# Minibinder replacements against a bacterial WD40 repeat protein

The target is a bacterial WD40 repeat domain-containing protein.

Target sequence: MMWKHKNTFAIGGLENVGYAPNQDFLIVVSSQGQAIFNCKTGEKIARKYDDLHWWAQFDQVNHTVTGFDFLSNIKIKLHGLHGNDNLPKTSQDNWSLVVSELEPDDKPFEKYSIKRFYLISPNKQEIKVIGKDGACELRALGFSDTGDTFIVALSCELMIYSRV

Starting binder: QNYQFDDDVDPDVVFAAYRRIDDAPPAEREELRRRLAEAIERAAGNGMSPEEAIRLIRELIRRLSDPEDKRFFRELLRRVRERQQ

The predicted pose of the binder on its target:
């Protein structure tokens, strides 16, 4: 079973993400609006600009928002700045995601701790580096409910991986 | 390999992007720097001040390793400065 990098999007002001339940569609909330990604294909499939209404639809008790476009009737739990839980770091068939911190690089602009992300196979015989963060804050890391995709969401980037 | 700029460009995006450009194979590097330049120009046209754009482009030139990439962004810097004046 082979995990493939589908896409990386440079997204400024990335705040929160949430998977539609039992699906591989991801809502991303940024400082300038919302987007929906199909994590199986790595494609952005919907966009909503300048939407102050996302926070008006935010349920602070359950940390959910109502989706938009084709997800408009679906409650989606958010993870990141305004969420209260993490995405699952272990799939039901025991793939694992691990983050570690590295020393800052010598380059002058990179004063922040650098994170490296690893994907670990169920038998622990394979450990794959799936990316590293330069100067962006980690927002979310984890699998969808299906276990068919996972993402790394930073304050500046969204990385999408799929095994289907 | 697959790396795309969303509509939202800010200093953190520019900072992350230079590392992606430096690490890319030559053919991918040309496309990445072109996409980044287009993203900066869109941001400069849509609310980013010319001064902020100039500062980001200068930092990008300083950090990039390849002389051709530096030259490419020096030309962008010249265009942005001309619009300011």
């Amino acid at each position: 079973m082979m995990w493939k990098h589908k896409n990386t999007f440079a997204i400024g002001g990335l705040e929160n993400v949430g998977y539609a339940p039992n699906q591989d569609f991801l809502i991303v909330v940024s400082s300038q609006g919302q987007a929906i990604f199909n994590c199986k294909t790595g494609e952005k499939i919907a966009r909503k600009y300048d939407d102050l209404h996302w926070w008006a639809q935010f349920d602070q008790v359950n940390h959910t928002v109502t989706g938009f476009d084709f997800l408009s009737n679906i409650k989606i739990k958010l993870h990141g700045l305004h969420g209260n839980d993490n995405l699952p770091k272990t799939s039901q068939d025991n793939w694992s995601l691990v983050v570690s911190e590295l020393e800052p690089d010598d380059k002058p602009f990179e004063k922040y701790s650098i994170k490296r992300f690893y994907l670990i196979s169920p038998n622990k015989q394979e450990i794959k580096v799936i990316g590293k963060d330069g100067a962006c804050e980690l927002r979310a890391l984890g699998f969808s409910d299906t276990g068919d995709t996972f993402i790394v969401a930073l304050s500046c980037e969204l990385m999408i991986y799929s095994r289907v | 390999q697959n790396y795309q700029f969303d509509d939202d460009v800010d200093p953190d995006v520019v900072f992350a992007a230079y590392r992606r450009i430096d690490d890319a194979p030559p053919a991918e590097r040309e496309e990445l720097r072109r996409r980044l330049a287009e993203a900066i120009e869109r941001a400069a046209g849509n609310g980013m001040s010319p001064e902020e754009a100039i500062r980001l482009i200068r930092e990008l030139i300083r950090r990039l390793s390849d002389p051709e990439d530096k030259r490419f962004f020096r030309e962008l810097l010249r265009r942005v400065r001309e619009r300011q004046q």

All structures and binding effects here are computed, not measured.

## Round 1: Tyr3→Met

Tyr3, in the binder's strand, lies against target Thr8 and Ala10 and hydrogen-bonds to target Glu157. Under Tyr3→Met, predicted affinity goes down sharply. The variant has no reliable bound pose, perhaps because methionine offers neither the flat ring nor the hydroxyl. The starting binder remains the working design.

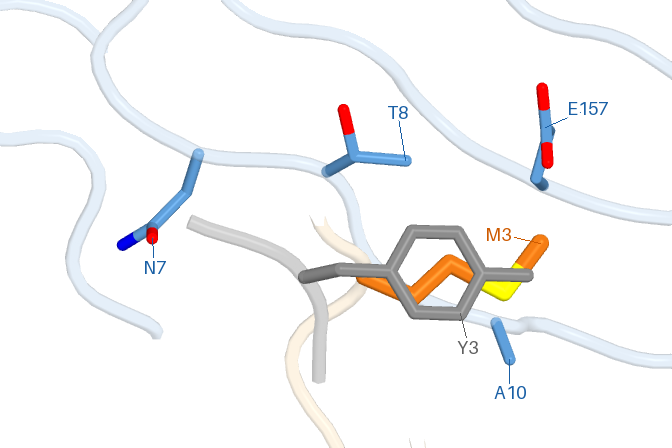
Tyr3→Met, with the old side chain gray, the new one orange, and target Asn7, Thr8, Ala10 and Glu157 blue. The close-ups each come from a single predicted structure, whose polar contacts are dashed; some don't hold up in repeat predictions, and the text doesn't count them.

## Round 2: Val9→Ile

Binder Val9 is a loop residue with no lasting target contact. Relative to the working design, Val9→Ile is predicted to bind better. Isoleucine makes no lasting contact either, so the contacts do not explain the gain. Ile9 is carried forward.

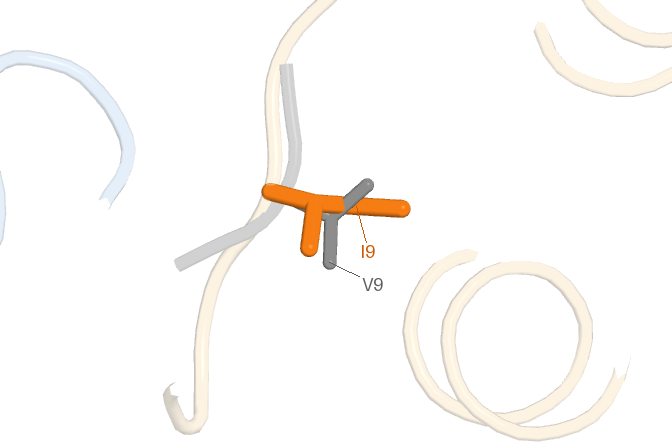
Val9→Ile, with no target residue near enough to draw.

## Round 3: Asn2→His/Asp6→Arg

These loop residues flank the binder's strand. Asn2 touches target Asn7 and hydrogen-bonds to the target backbone at Lys6 and Thr8. Asp6 pairs backbones with target Ala10, touches Ile11 and forms salt bridges with Lys44 and Arg47. With both replacements, modelled binding drops steeply, and neither is kept. No dependable pose emerges. Arginine may be repelled by the basic pair, though His2 could also contribute.

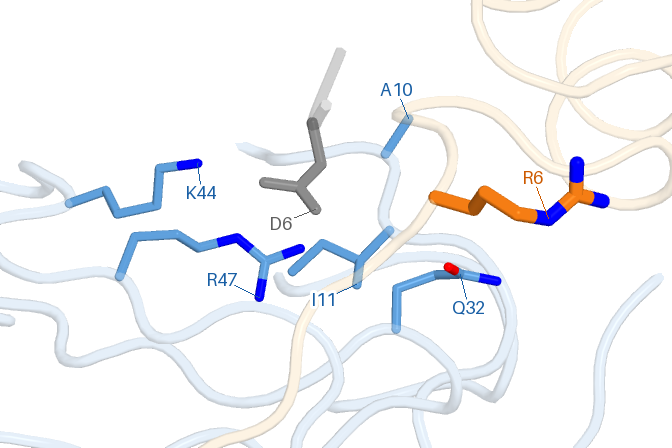
Asp6→Arg laid onto the earlier pose, with target Ala10, Ile11, Gln32, Lys44 and Arg47.

## Round 4: Asp22→Met

Asp22, in the binder's first helix, forms a salt bridge with target Lys107. Under Asp22→Met, predicted affinity holds about steady. Methionine finds no stable partner, binder Tyr3 loses its hydrogen bond to target Glu157, and binder Asp8 gains one to the backbone of target Gln32. The salt bridge seems dispensable, but the working design keeps Asp22.

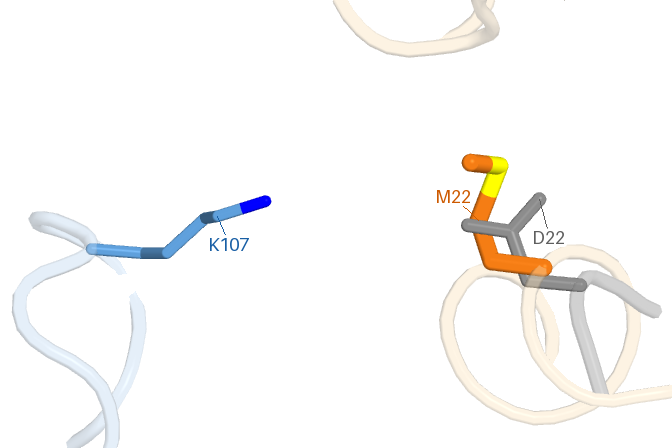
Asp22→Met beside target Lys107.

## Round 5: Phe5→Tyr/Asp23→Ser

Phe5, in the binder's strand, rests on target Ala10, while Asp23, in its first helix, forms salt bridges with target Lys107 and Lys132. Relative to the working design, this variant is predicted to bind worse, and it is set aside.

Tyr5 still meets Ala10, but Ser23 has no steady partner. Binder Tyr3 loses its hydrogen bond to target Glu157, and binder Val13 leaves target Ile11. Either the missing charge or the added ring hydroxyl could be responsible.

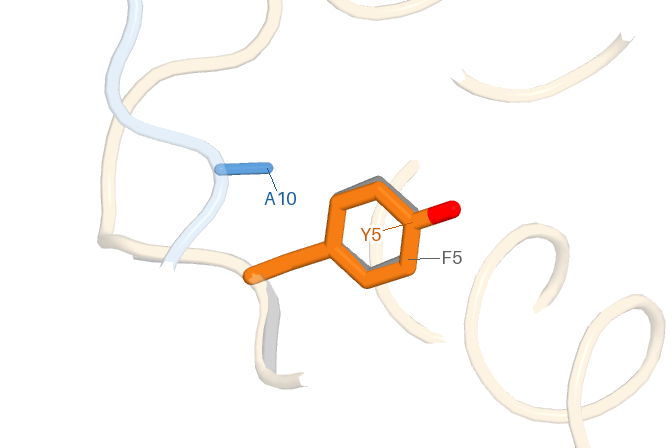
Phe5→Tyr beside target Ala10.

## Round 6: Asp12→Gly/Tyr18→Val

In the binder's first helix, Asp12 grazes target Cys136 and Cys156, and Tyr18 hydrogen-bonds to target Glu110. With both replacements, modelled binding rises, and they join the working design.

Gly12 still only brushes the cysteines, and Val18 has no lasting contact. Binder Phe15 now meets target Ala135, and binder Tyr3 settles against target Glu157. Binder Asp7 loses its salt bridge to target Lys44, and binder Arg19 its packing against Glu110. Smaller side chains may let the helix sit more snugly, but neither can be credited alone.

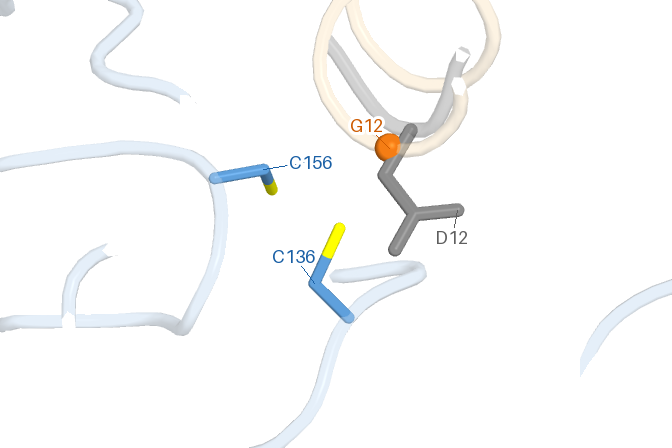
Asp12→Gly near target Cys136 and Cys156.

## Round 7: Gln1→Ser

Gln1, at the binder's N-terminus, has no persistent target contact. Under Gln1→Ser, predicted affinity is about unchanged. Serine only skims target Asn7, apparently too lightly to matter. Gln1 stays.

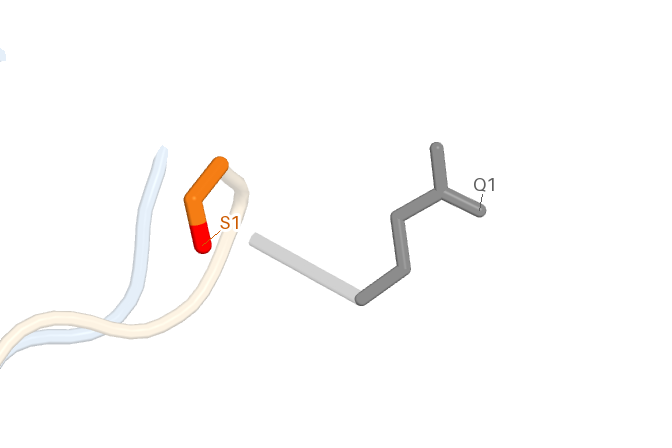
Gln1→Ser, with the old binder laid onto the new pose and no target residue near enough to draw.

## Round 8: Ala16→Pro/Arg19→Lys

In the binder's first helix, Ala16 nestles against target Cys156 and Glu157, and Arg19 forms a salt bridge with target Glu110. Relative to the working design, this variant is expected to bind far worse, and it is discarded. It cannot be placed reliably on the target. Proline lacks the amide hydrogen that a helix needs and may distort this one, although Lys19 is not tested separately.

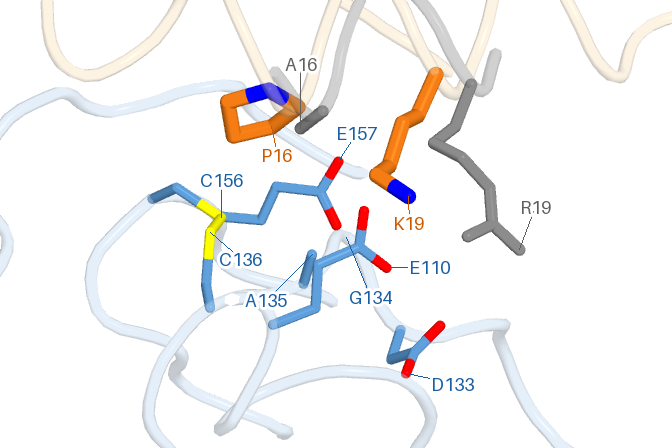
Ala16→Pro/Arg19→Lys with target residues including Glu110, Cys156 and Glu157.

## Round 9: Asp8→Arg/Leu56→Val

Binder Asp8, in the loop after the strand, pairs backbones with target Gly12, touches Gln32 and hydrogen-bonds to Ser30. Leu56, in the binder's third helix, has no lasting target contact. With both replacements, modelled binding rises, and both are carried forward.

Arg8 lies along target Gln32 and Tyr49, while Val56 stays out of contact. Binder Gln4 gains a hydrogen bond to target Asn7, binder Asp7 regains target Lys44, and binder Phe15 reaches target Cys136. Binder Asp10 loses its hydrogen bond to the backbone of target Gly13. Arginine's long chain and flat, charged tip plausibly suit the amide and aromatic ring beside it.

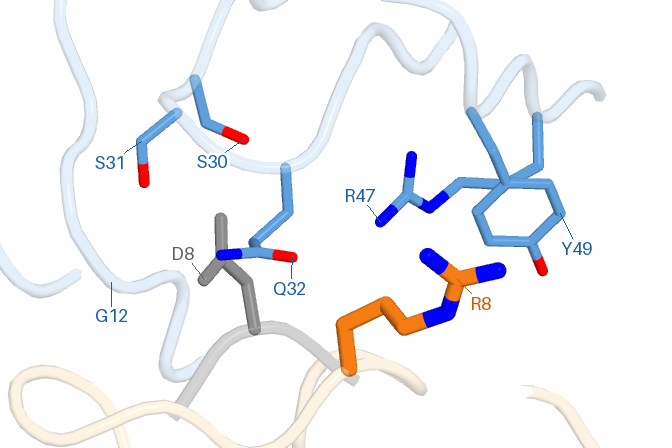
Asp8→Arg among target Gly12, Ser30, Ser31, Gln32, Arg47 and Tyr49.

## Round 10: Tyr3→His/Arg8→Glu

Binder Tyr3 covers target Thr8 and Ala10 and hydrogen-bonds to Glu157, while binder Arg8 rests on target Gln32 and Tyr49. Under these replacements, predicted affinity goes down sharply, and neither is kept. No trustworthy pose results. Histidine may be too short to span tyrosine's site, and glutamate reverses the charge at position 8, but their effects cannot be separated.

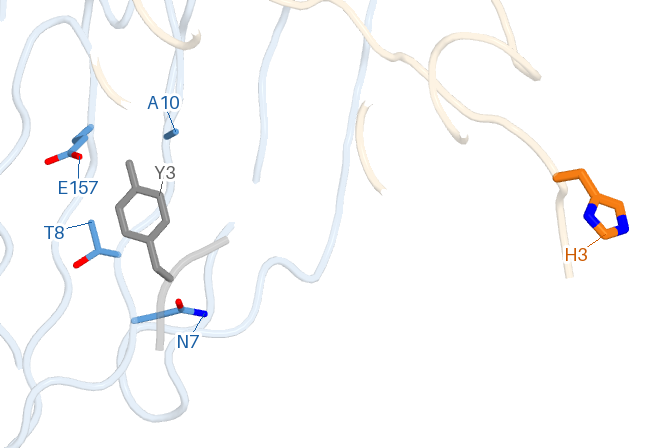
Tyr3→His laid onto the earlier pose, with target Asn7, Thr8, Ala10 and Glu157.

## Round 11: Gln1→Ser/Arg8→Asp

In the working design, Gln1 now touches target His5, and Arg8 meets target Gln32 and Tyr49. Relative to that design, this variant is predicted to bind worse, and it is not adopted.

Ser1 has no steady partner. Asp8 recovers its earlier contacts and adds a salt bridge to target Arg47, and binder Asp10 again bonds to target Gly13. However, binder Gln4 and Phe15 lose their links to target Asn7 and Cys136. Since Gln1→Ser alone is about neutral in round 7, losing arginine is the likelier cause, despite aspartate's extra polar bonds.

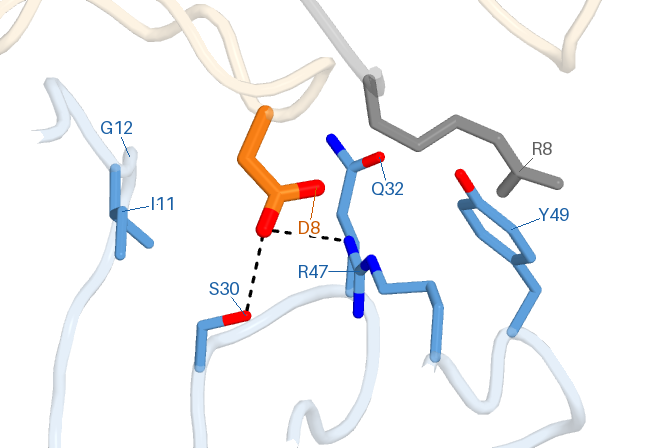
Arg8→Asp with target Ile11, Gly12, Ser30, Gln32, Arg47 and Tyr49.

## Round 12: Arg8→Asp/Gly12→Glu

Binder Arg8 leans on target Gln32 and Tyr49, and binder Gly12 grazes the target's own Gly12 and Cys156. With both replacements, modelled binding drops steeply, so the working design stands.

Asp8 behaves much as in round 11, with the same losses elsewhere. Glu12 hydrogen-bonds to target Ser155 and, along with binder Val13, touches target Cys156. The steeper fall suggests that a larger, acidic side chain at binder position 12 costs more than its contacts return, which would also fit round 6.

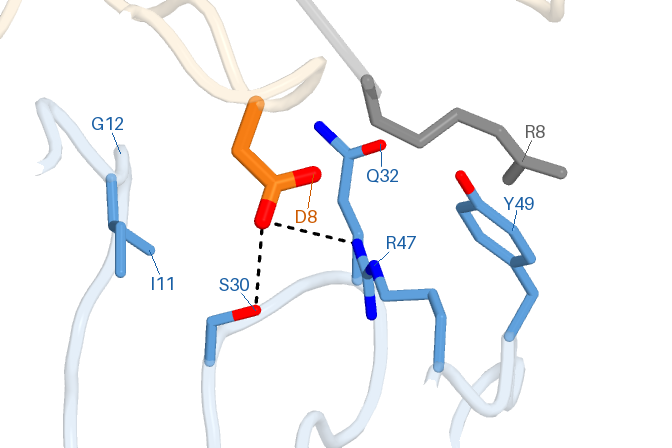
Arg8→Asp surrounded by target Ile11, Gly12, Ser30, Gln32, Arg47 and Tyr49.

## Round 13: Val13→Ala/Ala16→His

On one face of the binder's first helix, Val13 contacts target Ala10 and Ile11, and Ala16 contacts target Cys156 and Glu157. Under these replacements, predicted affinity falls sharply, and both are dropped. There is no reliable pose to inspect. Alanine may leave a nonpolar gap at position 13, histidine may crowd position 16, or both.

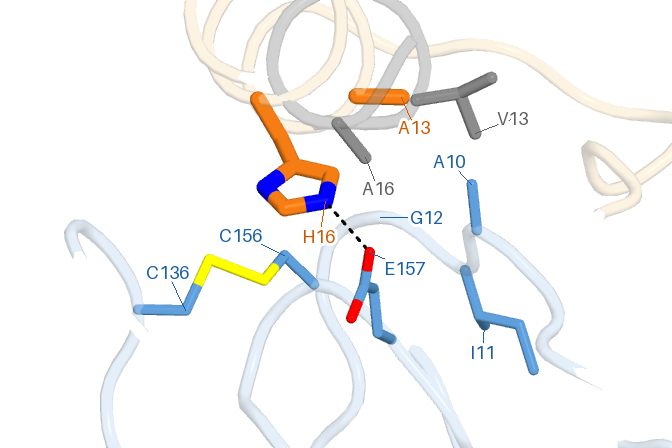
Val13→Ala/Ala16→His with target Ala10, Ile11, Gly12, Cys136, Cys156 and Glu157.

## Round 14: Arg8→Tyr

Binder Arg8, the loop residue against target Gln32 and Tyr49, is replaced alone. Relative to the working design, Arg8→Tyr is expected to bind worse, so arginine stays.

Tyr8 touches target Gly12 and Gln32 but not Tyr49. Binder Asp10 regains target Gly13, while binder Gln4, Asp7 and Val13 lose their links to target Asn7, Lys44 and Ile11, respectively. Bulk alone apparently cannot stand in for arginine's reach or charge.

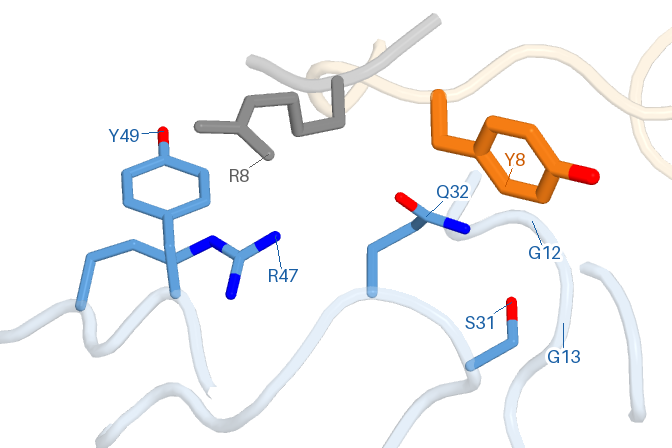
Arg8→Tyr near target Gly12, Gly13, Ser31, Gln32, Arg47 and Tyr49.

## Round 15: Asp6→Val

Binder Asp6, just past the strand, pairs backbones with target Ala10, touches Ile11 and forms salt bridges with Lys44 and Arg47. With Asp6→Val, modelled binding drops steeply, and aspartate is retained. The variant has no dependable pose. Like arginine in round 3, valine cannot pair with the basic residues, which suggests that the carboxylate matters.

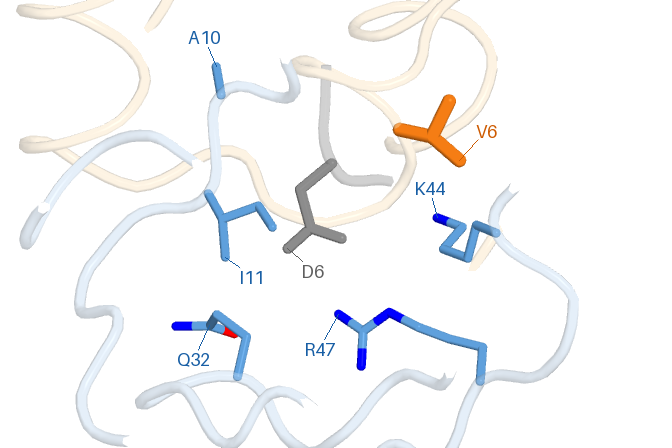
Asp6→Val laid onto the earlier pose, with target Ala10, Ile11, Gln32, Lys44 and Arg47.

## Asp8→Arg/Val9→Ile/Asp12→Gly/Tyr18→Val/Leu56→Val

The best design overall is the working design from round 9. It is predicted to bind far better than the starting binder, and its interface is modelled with confidence.

Final binder: QNYQFDDRIDPGVVFAAVRRIDDAPPAEREELRRRLAEAIERAAGNGMSPEEAIRVIRELIRRLSDPEDKRFFRELLRRVRERQQ

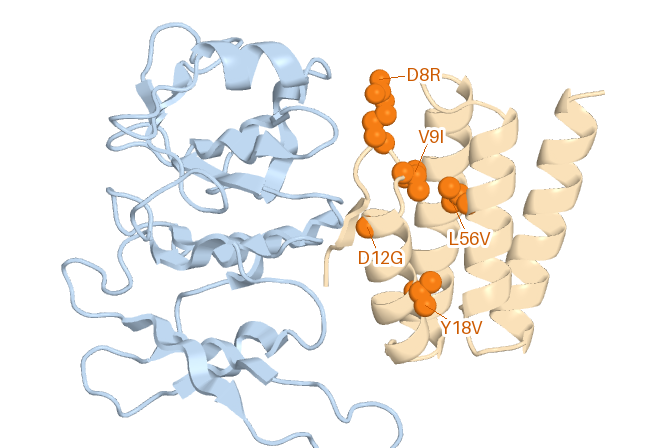
The final complex, with the target pale blue, the binder pale orange and the side chains that differ from the start as orange spheres.

The predictions favor a binder whose residues 2 to 6 pair backbones with the target strand at Thr8 and Ala10. They prefer tyrosine at binder position 3, reaching target Glu157, and aspartate at position 6, facing target Lys44 and Arg47 together with binder Asp7. At binder position 8, arginine against target Gln32 and Tyr49 fares best of the residues tried. Isoleucine is preferred to valine at position 9, for no evident reason.

In the binder's first helix, the favored set is Gly12, a nonpolar Val13 and a small Ala16, though this evidence comes from paired replacements. Binder Phe15 covers target Ala135 and Cys136, and binder Arg19 and Arg20 form salt bridges with target Glu157.

The predictions argue against removing the binder's Tyr3 or Asp6 and, less certainly, against acidic residues at positions 8 and 12 or proline or bulk at position 16. They also caution against choosing a side chain only because it adds polar contacts.